# A minibinder against a Flavobacteriaceae ATPase

The starting design is a 77-residue minibinder that lays its β-strands against a helical stretch of its target, an ATPase from Flavobacteriaceae (possibly just one domain of it).

Target: MESTDNSIVIQQIFDKPINIVWEAISNPKQMQQWFFEQIEDFKPEIGFKTSFVVTVEDRIYTHLWELTDVIPQKKIVYNWKYLEHQGNANVIFELFEVENKTKLVLTNLGLESFPNNIPEFTHQSCVDGWNYFIKNSLKNYLSQ

Starting binder: MVRVRERPIEGGMYLYTLDLGPLLPSGADVVEVVRSPQGRFTVAAARRADRPDVTIALSPAERELVIRLLREWRRSR

Folding the sequences together gives this model.
């Protein structure tokens, strides 16, 4: 079987224990600092839904999130879509203890379901966005 | 002669790649800057083009200079 693989997997080791990294990815006040400042509410509970708007010039991205799996200190799974566009994706955060540090694995599946004529939704644009959020923004946040 | 490439990326952001030449004291001649949806600029990476596997930490003054150059480029294009 051959498929057009539009999935993304990004890994980063943080020099912090799992409970600290978990708070950073599940506490909305912390998520506002490194992820999206527009996040209005977030609870790491299966079935939790939230939305928030990101506006870039004249383009509007209303994020629609639903958490489909949550394992405290280990895993959060999002159904991730936008009000303004067709499609939906899954975003998976997984935490692993590596000695006294934490490895975060970000997996993004289903990107091919989004419109392919929008520059922000290309595979490379999504890779670059996740690289920034995980390897730069979250890393800097946790290094404070 | 600063050359800038601008590309939209996921998250409502833009990625800018600046080719600066020998402008910065740190020796970095390629700098990547991300613009948030709210317009904040953050230096995401800096390196030498001939050593792309080596990350360079920019000083606060260098980061300020890079962001100022980028803003000037955006106004003039």
């Amino acid at each position: 079987m051959e498929s057009t693989d539009n999935s993304i997997v990004i890994q980063q080791i943080f020099d912090k224990p799992i409970n600290i990294v978990w708070e950073a990815i599940s506490n909305p006040k912390q998520m506002q600092q490194w992820f999206f400042e527009q996040i209005e509410d977030f609870k790491p509970e299966i079935g939790f839904k939230t939305s928030f708007v990101v506006t870039v010039e004249d383009r509007i991205y209303t994020h629609l999130w639903e958490l489909t799996d949550v394992i405290p200190q280990k895993k959060i799974v999002y159904n991730w879509k936008y009000l303004e566009h067709q499609g939906n994706a899954n975003v998976i955060f997984e935490l692993f203890e590596v000695e006294n540090k934490t490895k975060l694995v970000l997996t993004n599946l289903g990107l091919e379901s989004f419109p392919n004529n929008i520059p922000e939704f290309t595979h490379q644009s999504c890779v670059d966005g996740w690289n920034y959020f995980i390897k730069n923004s979250l890393k800097n946040y946790l290094s404070q | 002669m600063v050359r800038v490439r601008e590309r939209p990326i996921e998250g409502g952001m833009y990625l800018y790649t600046l080719d600066l030449g020998p402008l910065l004291p740190s020796g970095a001649d390629v700098v990547e800057v991300v613009r948030s949806p709210q317009g904040r600029f953050t230096v995401a990476a800096a390196r030498r083009a001939d050593r792309p596997d080596v990350t360079i930490a920019l000083s606060p003054a260098e980061r300020e200079l890079v962001i100022r150059l980028l803003r000037e480029w955006r106004r003039s294009r």

The binder's first strand, from Arg7 to Glu10, runs past the target's Ser125 and Asp128. After a turn, the second strand presents Met13 to the target's Gly129, Tyr132 and Phe133, and Tyr14 to its Val56 and Arg59. A further binder loop reaches the target's Glu37 and Val54.

All structures here are computed rather than measured, and each outcome reflects how a structure prediction model scores the interface. Every design makes one change to the incumbent, the best design so far, and is compared with it.

## The first two strands and their turn

I9S shortens the binder's Ile9, which rests against the target's Ser125 and Asp128. Predicted binding is reduced. The model cannot place this variant confidently, perhaps because serine covers too little of the helix surface.

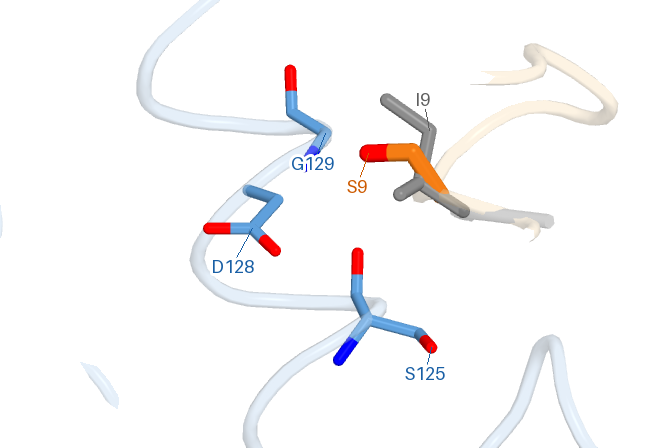
I9S laid onto the incumbent's pose near Ser125, Asp128 and Gly129, with the old side chain gray, the new one orange and target residues blue. Each close-up shows one of several predicted models, with close polar atoms joined by dashes; some don't hold up in repeat predictions, and the text doesn't count them.

Y14A removes a ring that lies against the target's Val56 and hydrogen-bonds to its Arg59. The design is less likely to bind, by the model. Its pose is uncertain, but alanine can supply neither a broad nonpolar face nor a hydroxyl, and either loss could matter.

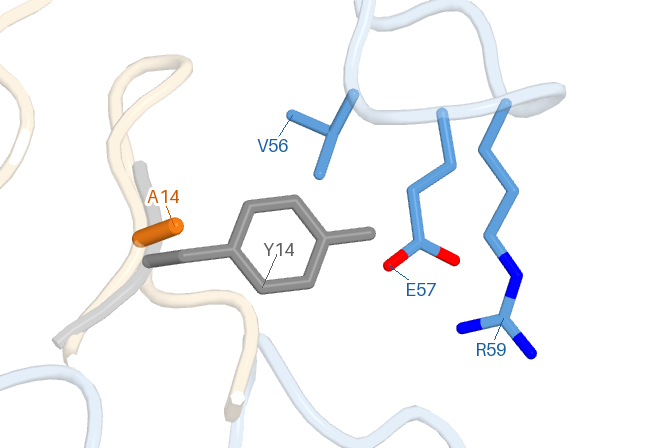
Y14A with the target's Val56, Glu57 and Arg59.

In the turn, G11Q adds a side chain where glycine only grazes the target's Phe36, Val54 and Phe133. This design is inferior by the score and has no reliable pose. Glycine permits backbone angles that other residues resist, and the turn may need them.

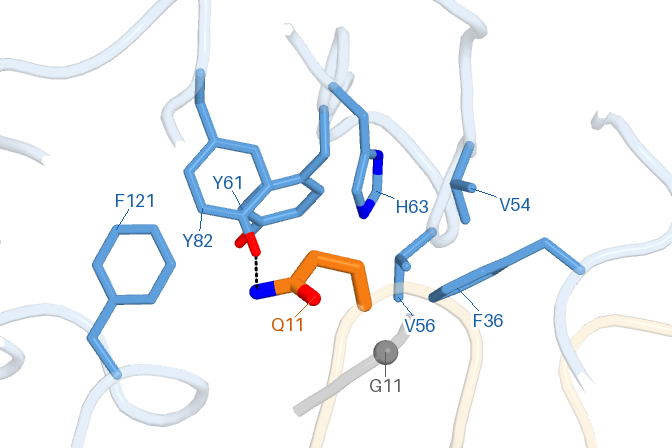
G11Q among the target's Phe36, Val54, Tyr61 and Tyr82.

L15F swaps the leucine touching the target's Asp128 for an aromatic ring. It is predicted to bind worse. No trustworthy placement emerges, though a rigid ring may fit poorly here.

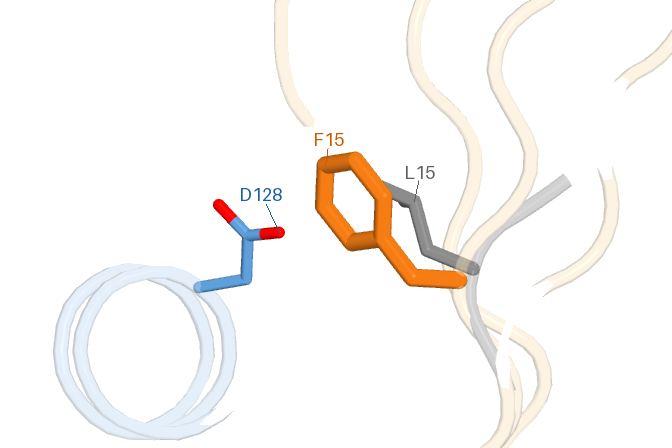
L15F beside the target's Asp128.

## The fourth strand and the first

T42M lengthens a fourth-strand threonine that brushes the target's Tyr132 and Asn136. Predicted binding is reduced, and the pose is doubtful. The original light contacts do not explain why.

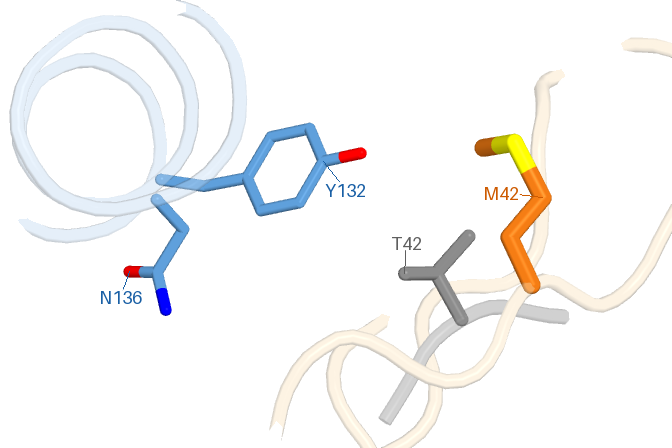
T42M with the target's Tyr132 and Asn136.

I9M replaces the isoleucine against the target's Ser125 and Asp128 with a flexible nonpolar chain. The model finds it less likely to bind and settles on no clear pose. Hydrophobicity alone seems insufficient here.

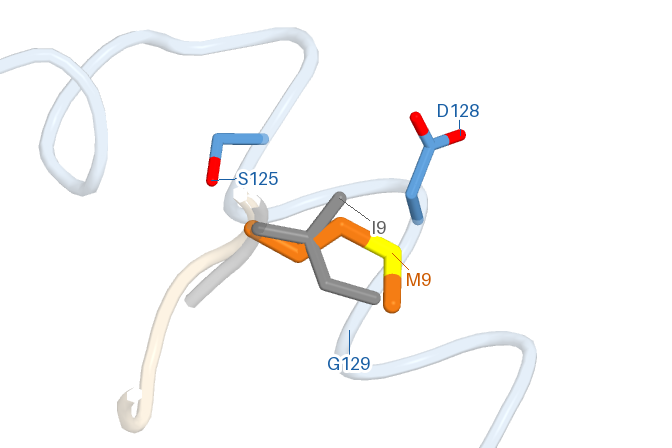
I9M near the target's Ser125, Asp128 and Gly129.

I9L keeps the size of that same isoleucine but moves its branch outward. The result is inferior by the score, again without a dependable pose. Isoleucine branches at the β-carbon, which favors strand geometry, and serine, methionine and leucine all lack that feature.

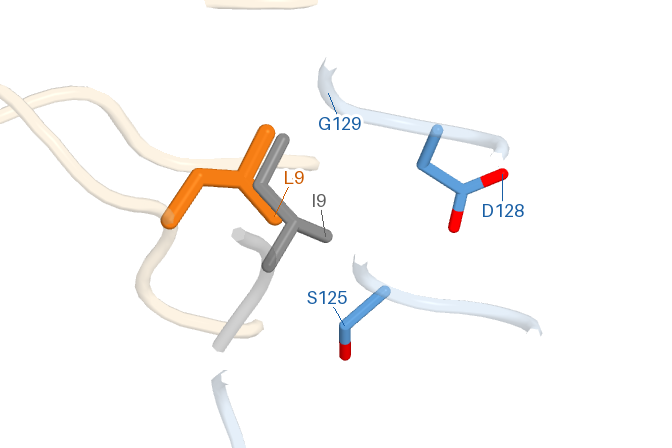
I9L beside the target's Ser125, Asp128 and Gly129.

A44N puts an amide where alanine just reaches the target's Asn136. Predicted binding is essentially unchanged, so the starting design remains the incumbent. Asn44 does hydrogen-bond to Asn136, but such a bond may merely replace one with water.

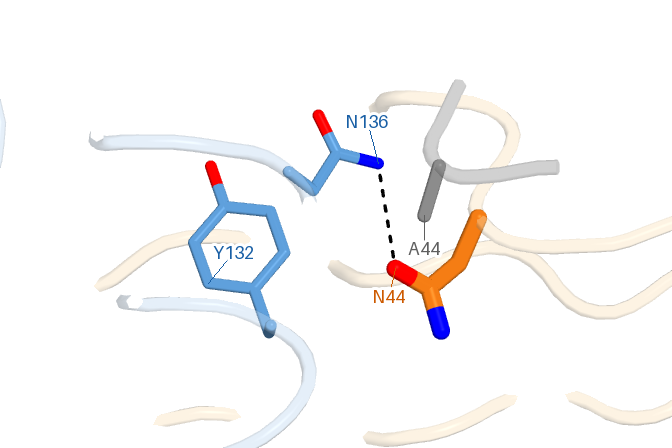
A44N with the target's Tyr132 and Asn136.

## The loop after the third strand

P37S replaces a loop proline that leans on the target's Val54. The design is predicted to bind far better and becomes the incumbent. Ser37 hydrogen-bonds to the target's Gln38 instead. A polar partner probably suits this target loop, and removing proline's ring may also let the binder settle differently.

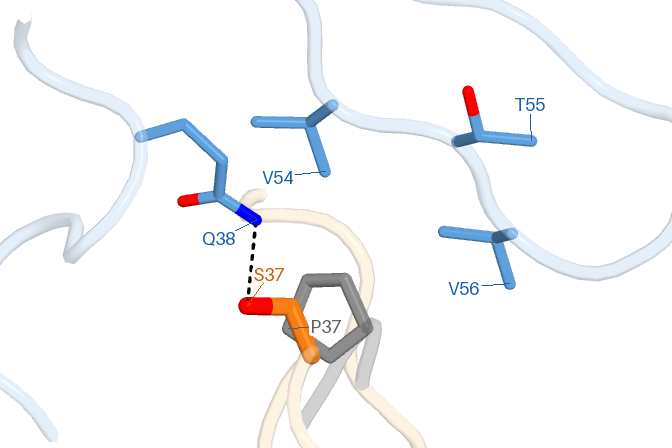
P37S near the target's Gln38, Val54, Thr55 and Val56.

## Along the target's helical face

With Ser37 in place, M13F changes the methionine nestled against the target's Gly129, Tyr132 and Phe133. Predicted binding is greatly reduced, and the model finds no convincing pose. Methionine can bend around aromatic neighbors, whereas phenylalanine probably cannot.

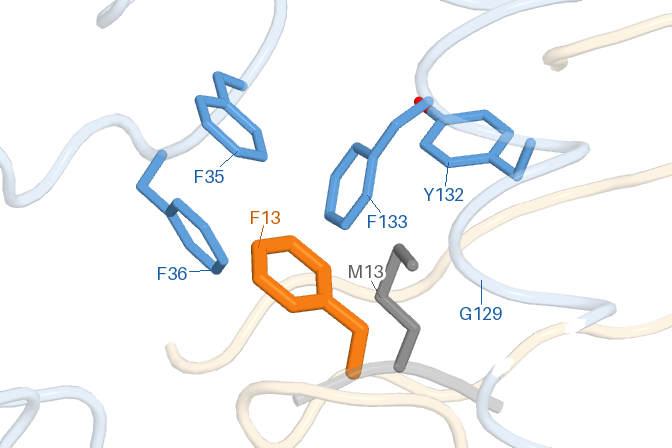
M13F among the target's Gly129, Tyr132 and Phe133.

L15G strips away the side chain that meets the target's Asp128. This design is far inferior by the score, and its placement is unreliable. Glycine removes contact and tends to destabilize strands. Together with L15F, this suggests a need for a medium-sized aliphatic residue.

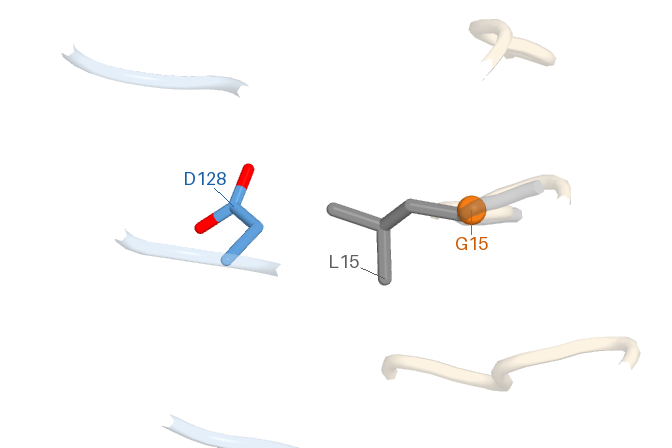
L15G laid onto the incumbent's pose beside the target's Asp128.

R7L neutralizes an arginine that, in the incumbent, forms a salt bridge with the target's Asp128 and a hydrogen bond with its Ser125. The variant is much less likely to bind, by the model. There is no firm pose to inspect, but leucine can make neither interaction, and the lost charge is a likely cause.

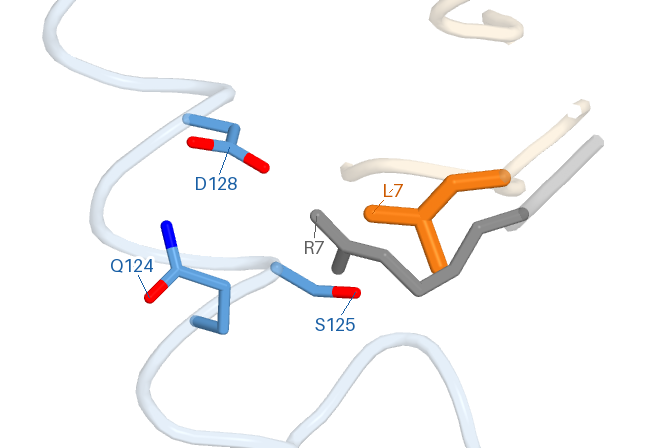
R7L with the target's Gln124, Ser125 and Asp128.

A44P puts proline in place of the alanine that skims the target's Asn136. Predicted binding stays about level, and the change is not kept. Pro44 sits against Asn136, but as with asparagine, added contact here seems to count for little.

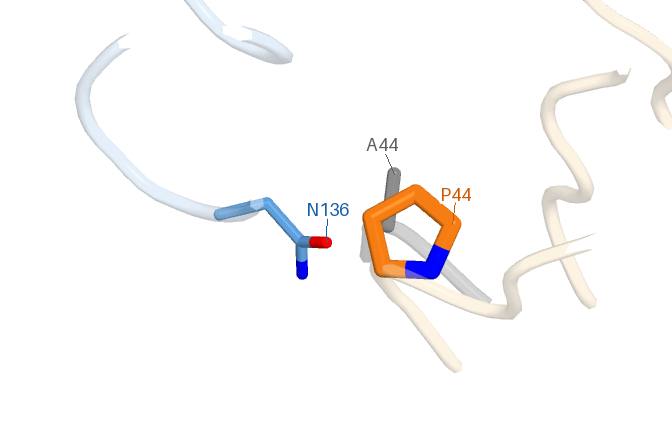
A44P beside the target's Asn136.

E10M changes a glutamate that hydrogen-bonds to the target's Tyr82, touches its Cys126 and makes a backbone-to-backbone hydrogen bond with its Ser125. Predicted binding is greatly improved, and the new incumbent carries both Met10 and Ser37. Met10 gives up the Tyr82 bond, keeps the other contacts, and reaches the target's Gly129, Trp130 and Phe133. This largely nonpolar pocket probably welcomes methionine more than a charge that is costly to bury.

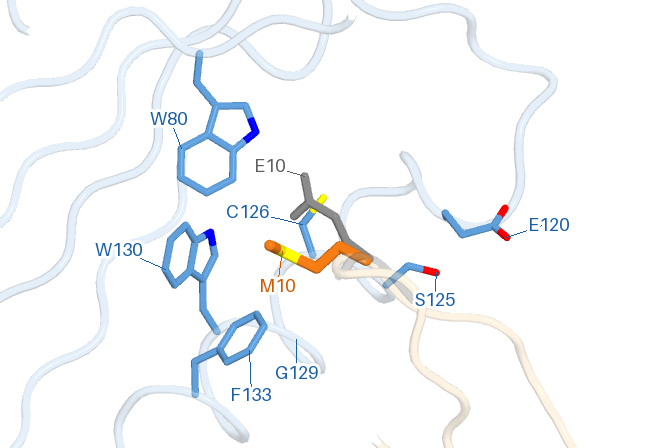
E10M among the target's Trp80, Cys126, Gly129, Trp130 and Phe133.

M13F now returns alongside Met10, again replacing the methionine against the target's Gly129, Tyr132 and Phe133. It is predicted to bind far worse. Phe13 keeps the aromatic contacts but loses Gly129. The binder's Thr42 also loses its contact with Tyr132, while its Ala44 gains a backbone hydrogen bond to the target's Asn136. The ring appears to shift the binder rather than fit.

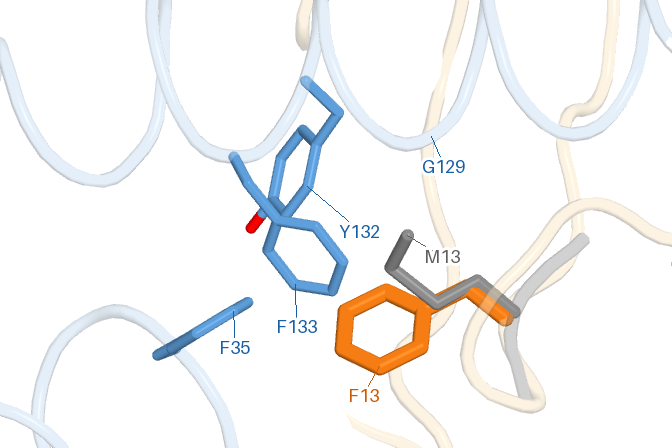
M13F with the target's Phe35, Gly129, Tyr132 and Phe133.

## The binder's helix

E72R reverses the charge of a helix residue that has no steady contact with the target. The design is about equal by the score and is not adopted. Arg72 makes no lasting contact either, which likely explains the indifference.

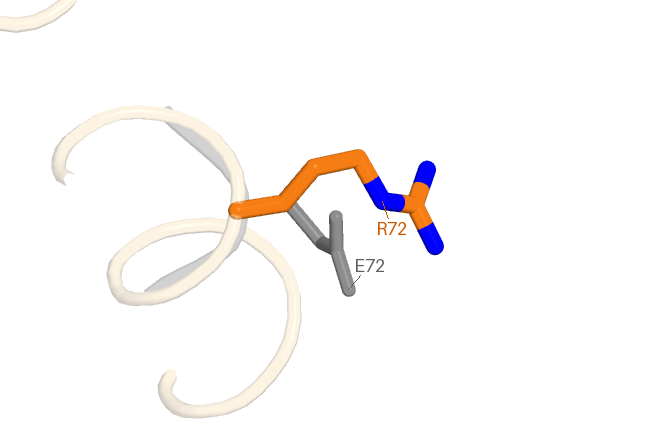
E72R, with no target residue close enough to be drawn.

## The first strand and the turn

I9L is next made on the current incumbent, whose Ile9 still lies against the target's Ser125 and Asp128. Predicted binding is reduced. Leu9 touches the same residues, but neighboring Met10 loses its backbone hydrogen bond to Ser125 and its contact with the target's Phe133. This supports the idea that isoleucine holds the strand in position.

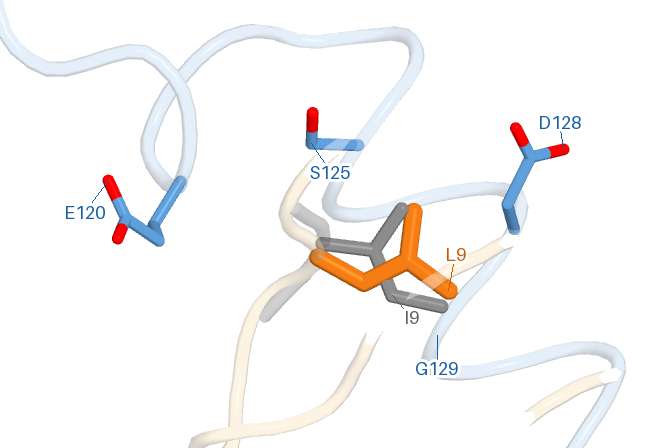
I9L with the target's Glu120, Ser125, Asp128 and Gly129.

R7K substitutes lysine for the arginine that bonds to the target's Ser125 and Asp128. The design is about as likely to bind, by the model, and Arg7 stays. Lys7 retains the salt bridge, although the Ser125 bond goes, as does the contact of the binder's Met10 with the target's Phe133. Set beside R7L, this points to positive charge as the main requirement.

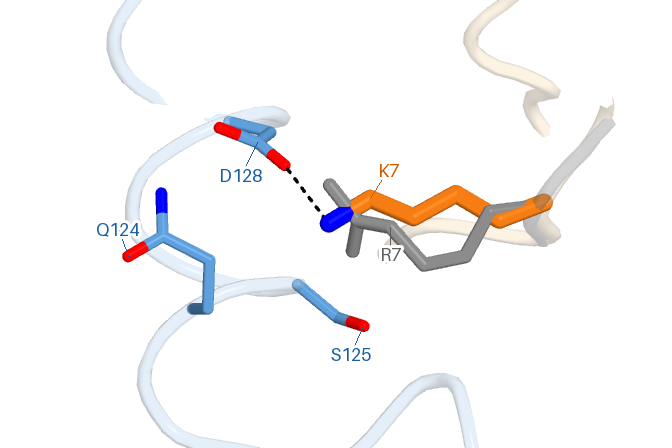
R7K near the target's Gln124, Ser125 and Asp128.

G12M enlarges a turn glycine that lightly touches the target's Val54 and Val56. It is predicted to bind worse. Met12 contacts both valines and the target's Tyr61 and Tyr82, yet the binder's Met13 loses touch with the target's Gly129. The added bulk may distort the turn and displace its neighbor.

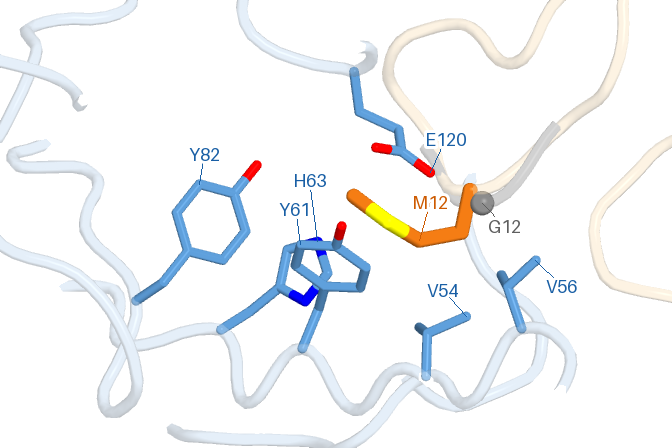
G12M among the target's Val54, Val56, Tyr61 and Tyr82.

## The whole interface

The best design combines P37S and E10M. It is predicted to bind far better than the starting design, with a confidently modelled interface.

Final binder: MVRVRERPIMGGMYLYTLDLGPLLPSGADVVEVVRSSQGRFTVAAARRADRPDVTIALSPAERELVIRLLREWRRSR

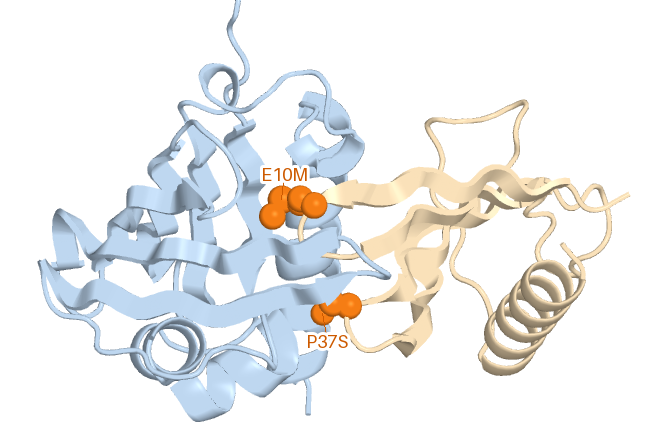
The final complex, with the target pale blue, the binder pale orange and the changed side chains, Met10 and Ser37, as orange spheres.

The predictions favor flexible nonpolar side chains at binder positions 10 and 13, where methionines meet the target surface formed by Cys126, Gly129, Trp130, Tyr132 and Phe133. They also favor a positive charge at position 7 facing the target's Asp128, with β-branched Ile9 and aliphatic Leu15 nearby. The binder's Tyr14 offers a ring to the target's Val56 and hydrogen bonds to its Glu57 and Arg59, while a small polar residue at binder position 37 suits the target's Gln38.

In the binder, the predictions argue against glutamate at 10, proline at 37, phenylalanine at 13 or 15, methionine at 42, trimming the side chains at 9, 14 or 15, and enlarging the turn glycines at 11 and 12. The changes tried at 44 and 72 make little difference. Overall, the model favors side chains that suit their patch of the target while leaving their neighbors in place.